# Antibody variants against a DUF1488 protein

Our target was a DUF1488 domain-containing protein from Burkholderiales, and the sequence used may represent a single domain of it. The site combined a stretch of beta strands, bearing aromatic, aliphatic and charged side chains, with nearby loops and helical residues. The binder was an antibody Fv, a pair of heavy-chain and light-chain variable domains.

Target sequence: MSTEAFFHDDSGTVRFWVQLDQGHIGAMVRKETLHYRFHPQGVNDDPLATYRDHAAEIDSAVRRRVAAGSAEPILLRDGDIAPRPGAGTGR

Starting antibody: VH: EVQLVQSGAEVKKPGSSVKVSCKASGYTFSSYSLSWVRQAPGQGLEWMGVIMIFLGRTNYAQKFQGRVTITADESTSTAYMELSSLRSEDTAVYYCARPGNLFFIHFAYWGQGTLVTVSS VL: NFMLTQPHSVSESPGKTVTISCTRSSGNIGDEFVQWYQQRPGSAPTTVIYENNLRPSGVPDRFSGSIDSSSNSASLTISGLKTEDEADYYCQSSDDEEGIYVFGGGTKLTVL

Modelled complex:
Amino acid sequence: MSTEAFFHDDSGTVRFWVQLDQGHIGAMVRKETLHYRFHPQGVNDDPLATYRDHAAEIDSAVRRRVAAGSAEPILLRDGDIAPRPGAGTGR
Amino acid sequence: EVQLVQSGAEVKKPGSSVKVSCKASGYTFSSYSLSWVRQAPGQGLEWMGVIMIFLGRTNYAQKFQGRVTITADESTSTAYMELSSLRSEDTAVYYCARPGNLFFIHFAYWGQGTLVTVSS
Amino acid sequence: NFMLTQPHSVSESPGKTVTISCTRSSGNIGDEFVQWYQQRPGSAPTTVIYENNLRPSGVPDRFSGSIDSSSNSASLTISGLKTEDEADYYCQSSDDEEGIYVFGGGTKLTVL
């Protein structure tokens, strides 16, 4: 399912599926959200490649939104994948 | 082709309940959520709730919490909306609606509507 | 919960342009997608704009949508008005934290 992520040109979003215990859920994230989180100094960064490189973190954010009660489709916000300020990640 | 076919019009007395059905065809029923939206005569659209069949989860608008129950029967590809403790203000056309492919449009396909009239 | 506020009615002459506003009471309009629906009497609504500014197949390009973050609002603009555009128009958005959808109050468009 995750190998079928794609970039939707008209909306400027990466669209993907996240595995849950009983099925999967559709989700998307804006290219700007990926850029500002993962490549803030970059030019011409590839949003689909960025998703693939960080899929574990991004998919976890989708699962948190589902657990918090969000309905499909999950549109991730900047705050859903914001870096944790200096606290213990070592990244 | 996606179709949502609803049950026929109903006349109900105040204090009773109504259960409206929505039979889906042309797609994999469990793969999409279904919402219920109502419209009182001369009034606007009002979202009531959604069932996410693949998760077995419902969310309701706060106004209807405690009075509305949305269910689905996967074996018949049919969703239901039950509204209890009916009042004259509940007179409305009730629609079921499904999102578009990849959920780009929150309400892409609509049932034909079911008129529920609450009168003594 | 939040509300989406639309003008109750708007009117304009054929061939002219009309803009229907949709103001969000709390939260940022730009954090969620806005849809616009057209409804003629006796019919279920149909989508004319989704994801803020995209048109479904078959919707003419004289329909356009926009977002204005400074006023926390969305707009539906219909240019080259035709008498067939006379209908009720609803905006719709969502509340991610509560997992719910909200419609605006609706705008009756009259083409005189």

All structures and effects on binding described here were computed, and none was tested by experiment.

We numbered each chain sequentially, without an antibody numbering scheme. Antibody residues were labelled heavy-chain or light-chain, and residues with neither label belonged to the target. Each mutant was built on the best design so far, the baseline, and compared with it.

At the start, CDR-H3 lay against the strand residues F6, R15 and W17, while CDR-H2 and CDR-L3 met the loop around A71. Light-chain E51 formed a salt bridge with R15, and light-chain D96 formed another with R65.

## CDR-H3 and the strand surface

We began with heavy-chain I105F, at an isoleucine that had no consistent contact with the target. By the score, this mutant was level with the baseline, and it was not kept. The phenylalanine reached M28, P73 and L75, but heavy-chain F54 lost contact with E72 and heavy-chain F103 with P73. The gains and losses may have cancelled.

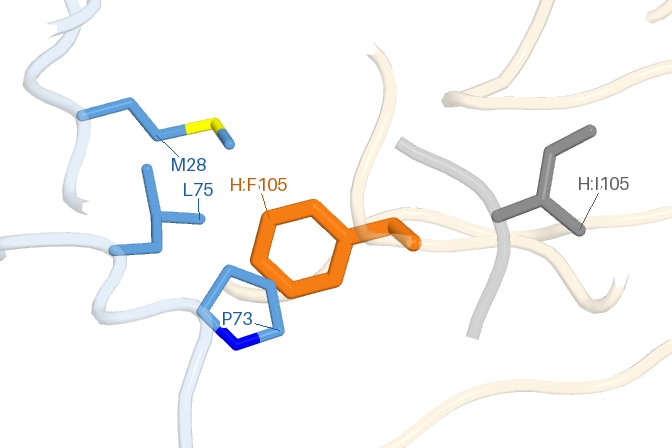
Heavy-chain I105F, with the old side chain in gray, the new one in orange, and target M28, P73 and L75 in blue. Dashes in these pictures mark polar contacts in a single prediction; some don't hold up in repeat predictions, and the text doesn't count them.

Heavy-chain L102R replaced a leucine that rested against the rings of F6 and W17. This mutant was far superior by the score and became the baseline. The arginine still lay against W17, and it added packing and a salt bridge with E72, plus a hydrogen bond to the H24 backbone. Its long stem probably preserved some of the leucine's nonpolar contact while its charged tip found polar partners.

The neighbors shifted too. Heavy-chain F103 traded E72 for F6 and R15, and heavy-chain I105 met P73, while heavy-chain F54 left I25 and heavy-chain R57 left G69.

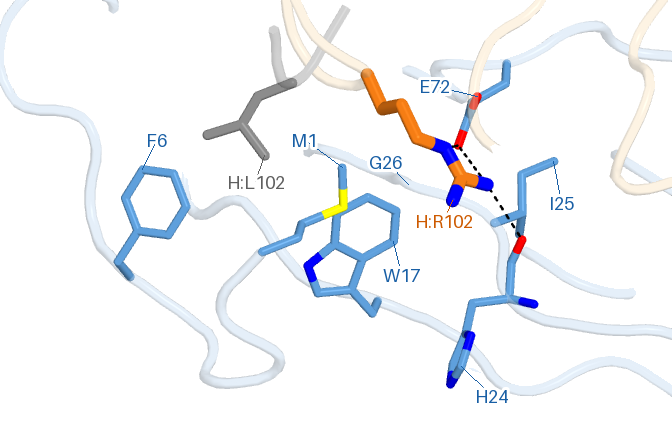
Heavy-chain L102R among target residues including F6, W17, H24 and E72.

Next came heavy-chain F104S, where the ring now only grazed H8 and R15. The serine mutant proved superior by the score and was carried forward. Its small side chain merely brushed P73, so new contacts did not explain the gain. Perhaps removing a bulky, little-used ring let the loop settle more comfortably.

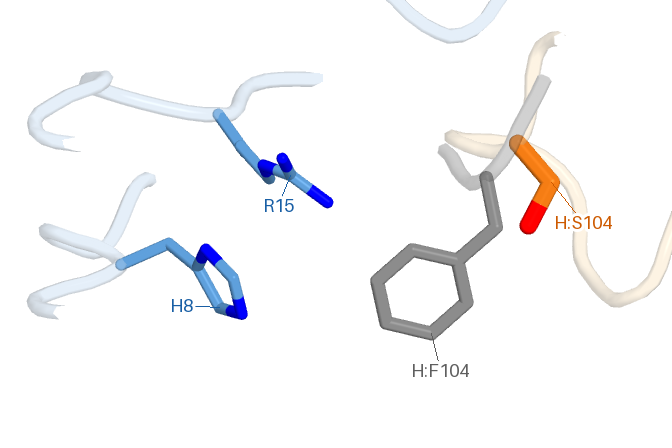
Heavy-chain F104S beside target H8 and R15.

## CDR-L1 and CDR-H2

Light-chain D31T changed a CDR-L1 aspartate that had a backbone hydrogen bond with R30. The score hardly moved, and the baseline stood. Threonine retained that bond, as one might expect of a main-chain interaction, and added contact with R77 to no evident benefit.

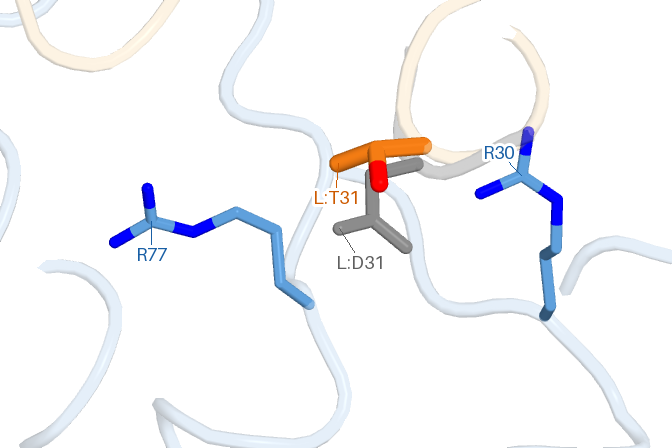
Light-chain D31T with target R30 and R77.

In CDR-H2, heavy-chain N59H replaced an asparagine that was hydrogen-bonded to the backbone of G69. The mutant was neither superior nor inferior by the score, and it was set aside. Histidine made no lasting contact with the target, suggesting that the original bond contributed little to predicted binding.

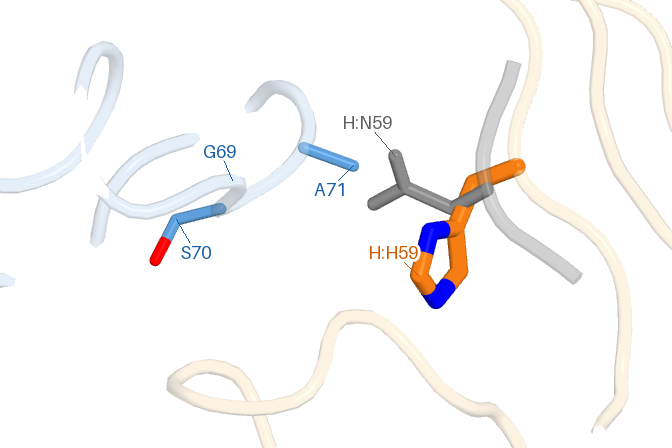
Heavy-chain N59H near target G69, S70 and A71.

Heavy-chain F54L put leucine in place of a ring that leaned on E72. The result was a near tie, leaving the baseline unchanged. Leucine lay against Q22 and G23 instead, and light-chain Y101 lost its hydrogen bond to the E72 backbone. This position apparently did not require an aromatic ring.

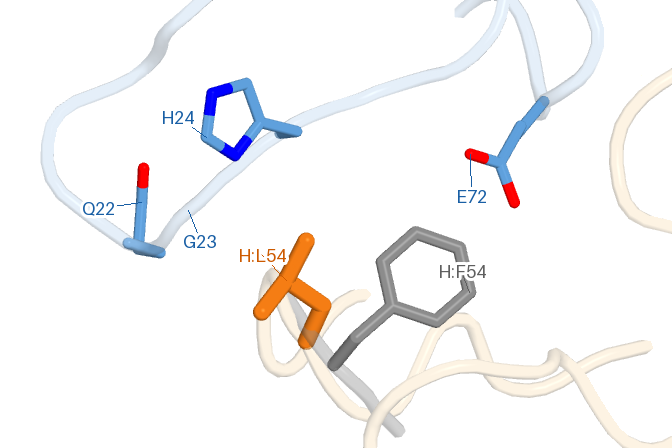
Heavy-chain F54L with target Q22, G23, H24 and E72.

## The light-chain loops

Light-chain E51K reversed the charge of the CDR-L2 glutamate that formed a salt bridge with R15. By the score, this mutant was far inferior, so the glutamate stayed. The lysine placed a positive charge close to the positive R15. The likely cost was twofold: an attraction was removed and a repulsion took its place.

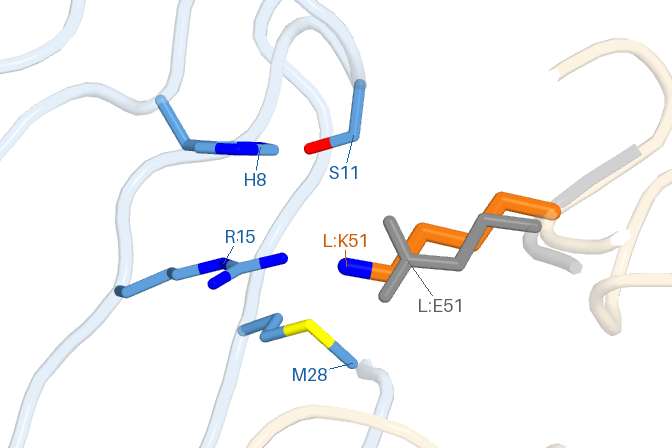
Light-chain E51K with target H8, S11, R15 and M28.

Light-chain G30W exchanged the smallest residue for the largest, at a glycine with a backbone hydrogen bond to R30. It scored about the same as the baseline and was not adopted. The bond persisted and the indole found no additional contact, so the extra bulk probably lay outside the interface.

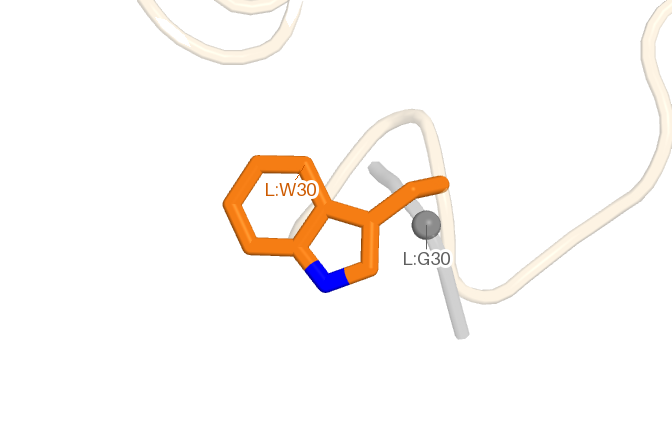
Light-chain G30W, with no target residue near enough to be drawn.

In CDR-L3, light-chain G99M replaced a glycine that only skimmed G69, S70 and A71. The score showed no real difference, and the baseline held. Methionine settled against A68, G69 and S70, while the hydrogen bond from light-chain Y101 to the E72 backbone disappeared. That loss may have offset the added packing.

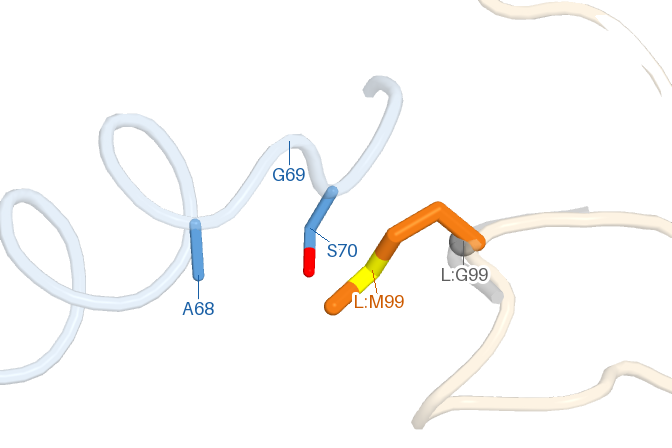
Light-chain G99M alongside target A68, G69 and S70.

## The heavy-chain loops

Heavy-chain I105F was then made on the baseline containing heavy-chain R102 and S104, where the isoleucine touched P73. The mutant was superior by the score and became the new baseline. The phenylalanine covered M28, P73 and L75, a nonpolar patch well suited to a broad ring, while light-chain F33 gave up its contact with M28.

Why had the same replacement made no difference before? It reached the same residues both times, but the accompanying losses differed. The two intervening CDR-H3 replacements may have let the loop accommodate the ring at less cost, although no mutant separated their roles.

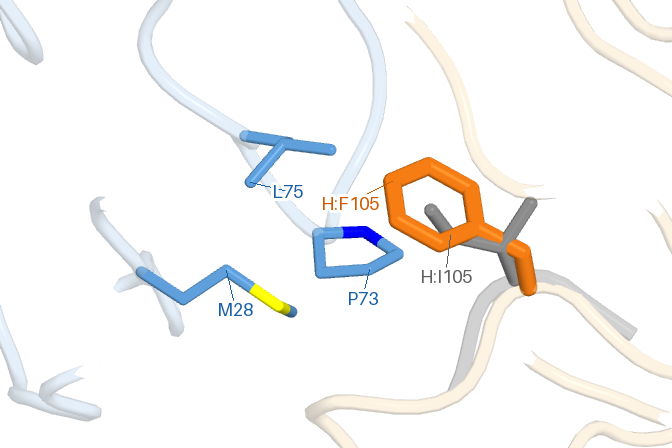
Heavy-chain I105F with target M28, P73 and L75.

Heavy-chain T58I altered a CDR-H2 threonine with no regular target contact. It came out even by the score and was not retained. Isoleucine also stayed clear of the target. Heavy-chain R57 gained packing against V66, as did light-chain D96 against R65, but these shifts seemed to matter little.

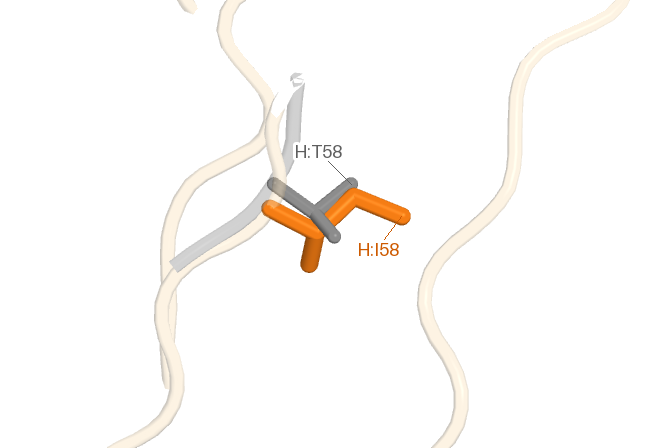
Heavy-chain T58I, with no target residue close enough to show.

## CDR-L2 and target R15

Light-chain E51W put a large, neutral ring in place of the glutamate paired with R15. This mutant was inferior by the score and was dropped. Tryptophan made contact with H8, S11 and R15, but the packing apparently could not make up for the salt bridge. Taken with the lysine mutant, this suggested that losing the negative charge was costly and that reversing it cost more.

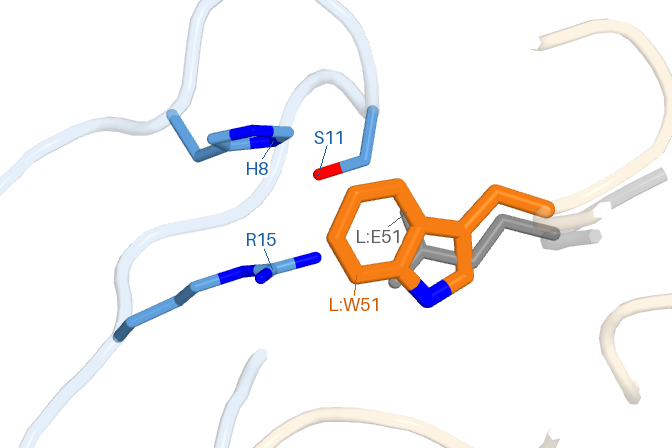
Light-chain E51W beside target H8, S11 and R15.

## Contacts along CDR-H2 and CDR-L1

Heavy-chain M52D introduced an acid where methionine had rested on A71. The mutant was comparable by the score, so the baseline remained. Aspartate made only glancing contact with A71 and E72. Heavy-chain F54 moved from E72 to Q22, G23 and H24, and heavy-chain N59 lost its bond to the G69 backbone. CDR-H2 seemed able to rearrange its contacts at little cost.

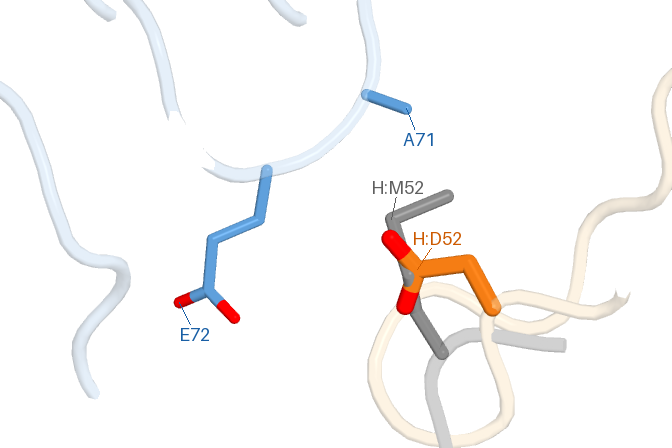
Heavy-chain M52D near target A71 and E72.

Light-chain D31L replaced an aspartate that, in this baseline, lightly touched R30, L75 and R77. The score was essentially unchanged, and the aspartate was kept. Leucine made similarly faint contact with R30 and L75. With threonine also tolerated, the charge here appeared dispensable.

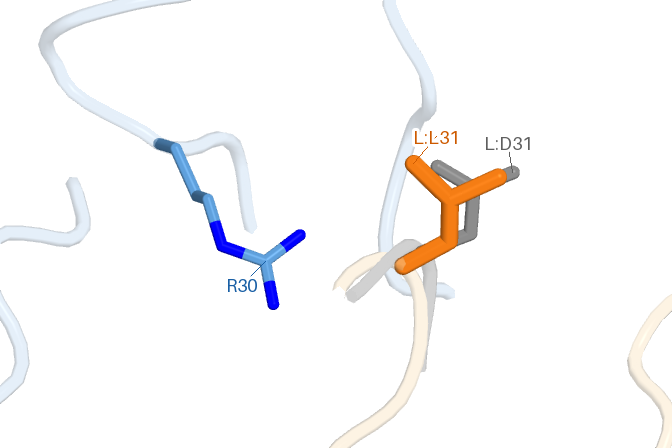
Light-chain D31L with target R30.

Heavy-chain L55H changed a leucine that sat against L20. By the score it roughly matched the baseline, which stayed in place. Histidine kept the L20 contact and hydrogen-bonded to the backbones of Q22 and H24. Heavy-chain F54 exchanged E72 for G23, and light-chain E97 gained a backbone hydrogen bond with S70. The contacts did not explain the lack of gain, though new polar bonds may do little more than replace bonds to water.

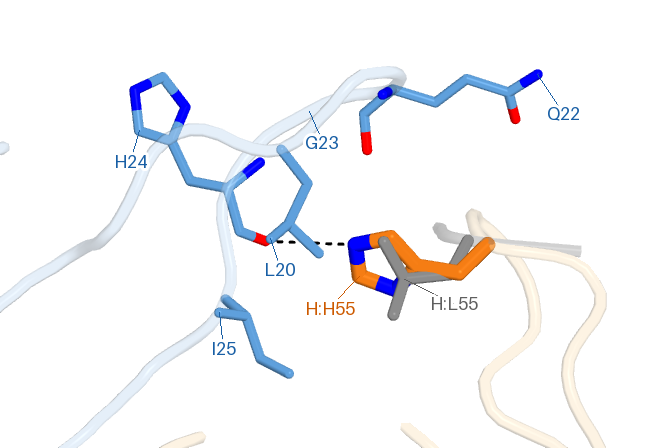
Heavy-chain L55H among target L20, Q22, G23, H24 and I25.

## The whole interface

The best design in the series carried heavy-chain L102R, F104S and I105F, with the light chain unchanged. It was far superior to the start by the score, and its interface was predicted with confidence.

Final antibody: VH: EVQLVQSGAEVKKPGSSVKVSCKASGYTFSSYSLSWVRQAPGQGLEWMGVIMIFLGRTNYAQKFQGRVTITADESTSTAYMELSSLRSEDTAVYYCARPGNRFSFHFAYWGQGTLVTVSS VL: NFMLTQPHSVSESPGKTVTISCTRSSGNIGDEFVQWYQQRPGSAPTTVIYENNLRPSGVPDRFSGSIDSSSNSASLTISGLKTEDEADYYCQSSDDEEGIYVFGGGTKLTVL

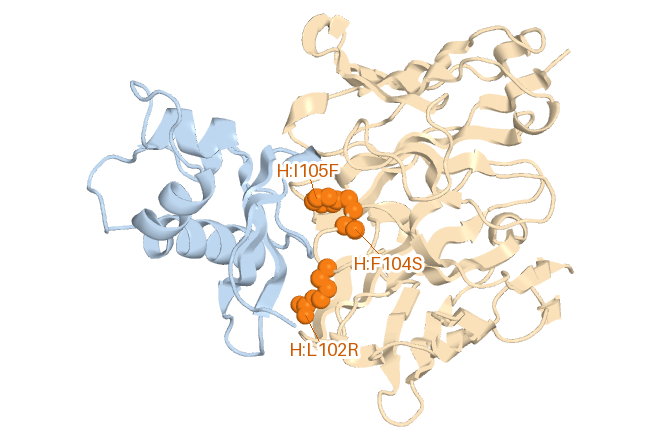
The whole final complex, with the target in pale blue, the antibody in pale orange, and the side chains that differed from the start as orange spheres.

So what did this target want from a binder? In CDR-H3, the predictions favored arginine at heavy-chain 102, reaching across W17 to E72 and the H24 backbone, and a small serine over a bulky ring at heavy-chain 104. With those present, they favored phenylalanine at heavy-chain 105, against M28, P73 and L75. Heavy-chain F103 spread across the strands, and light-chain D96 formed salt bridges with R65 and R77, although neither position was varied.

The predictions also favored an acidic side chain at light-chain 51, facing R15. The things to avoid there were a bulky neutral ring and, above all, a positive charge. At the positions tried in CDR-H2, CDR-L1 and CDR-L3, replacements were tolerated, but extra bulk or extra contacts alone brought no gain in predicted binding.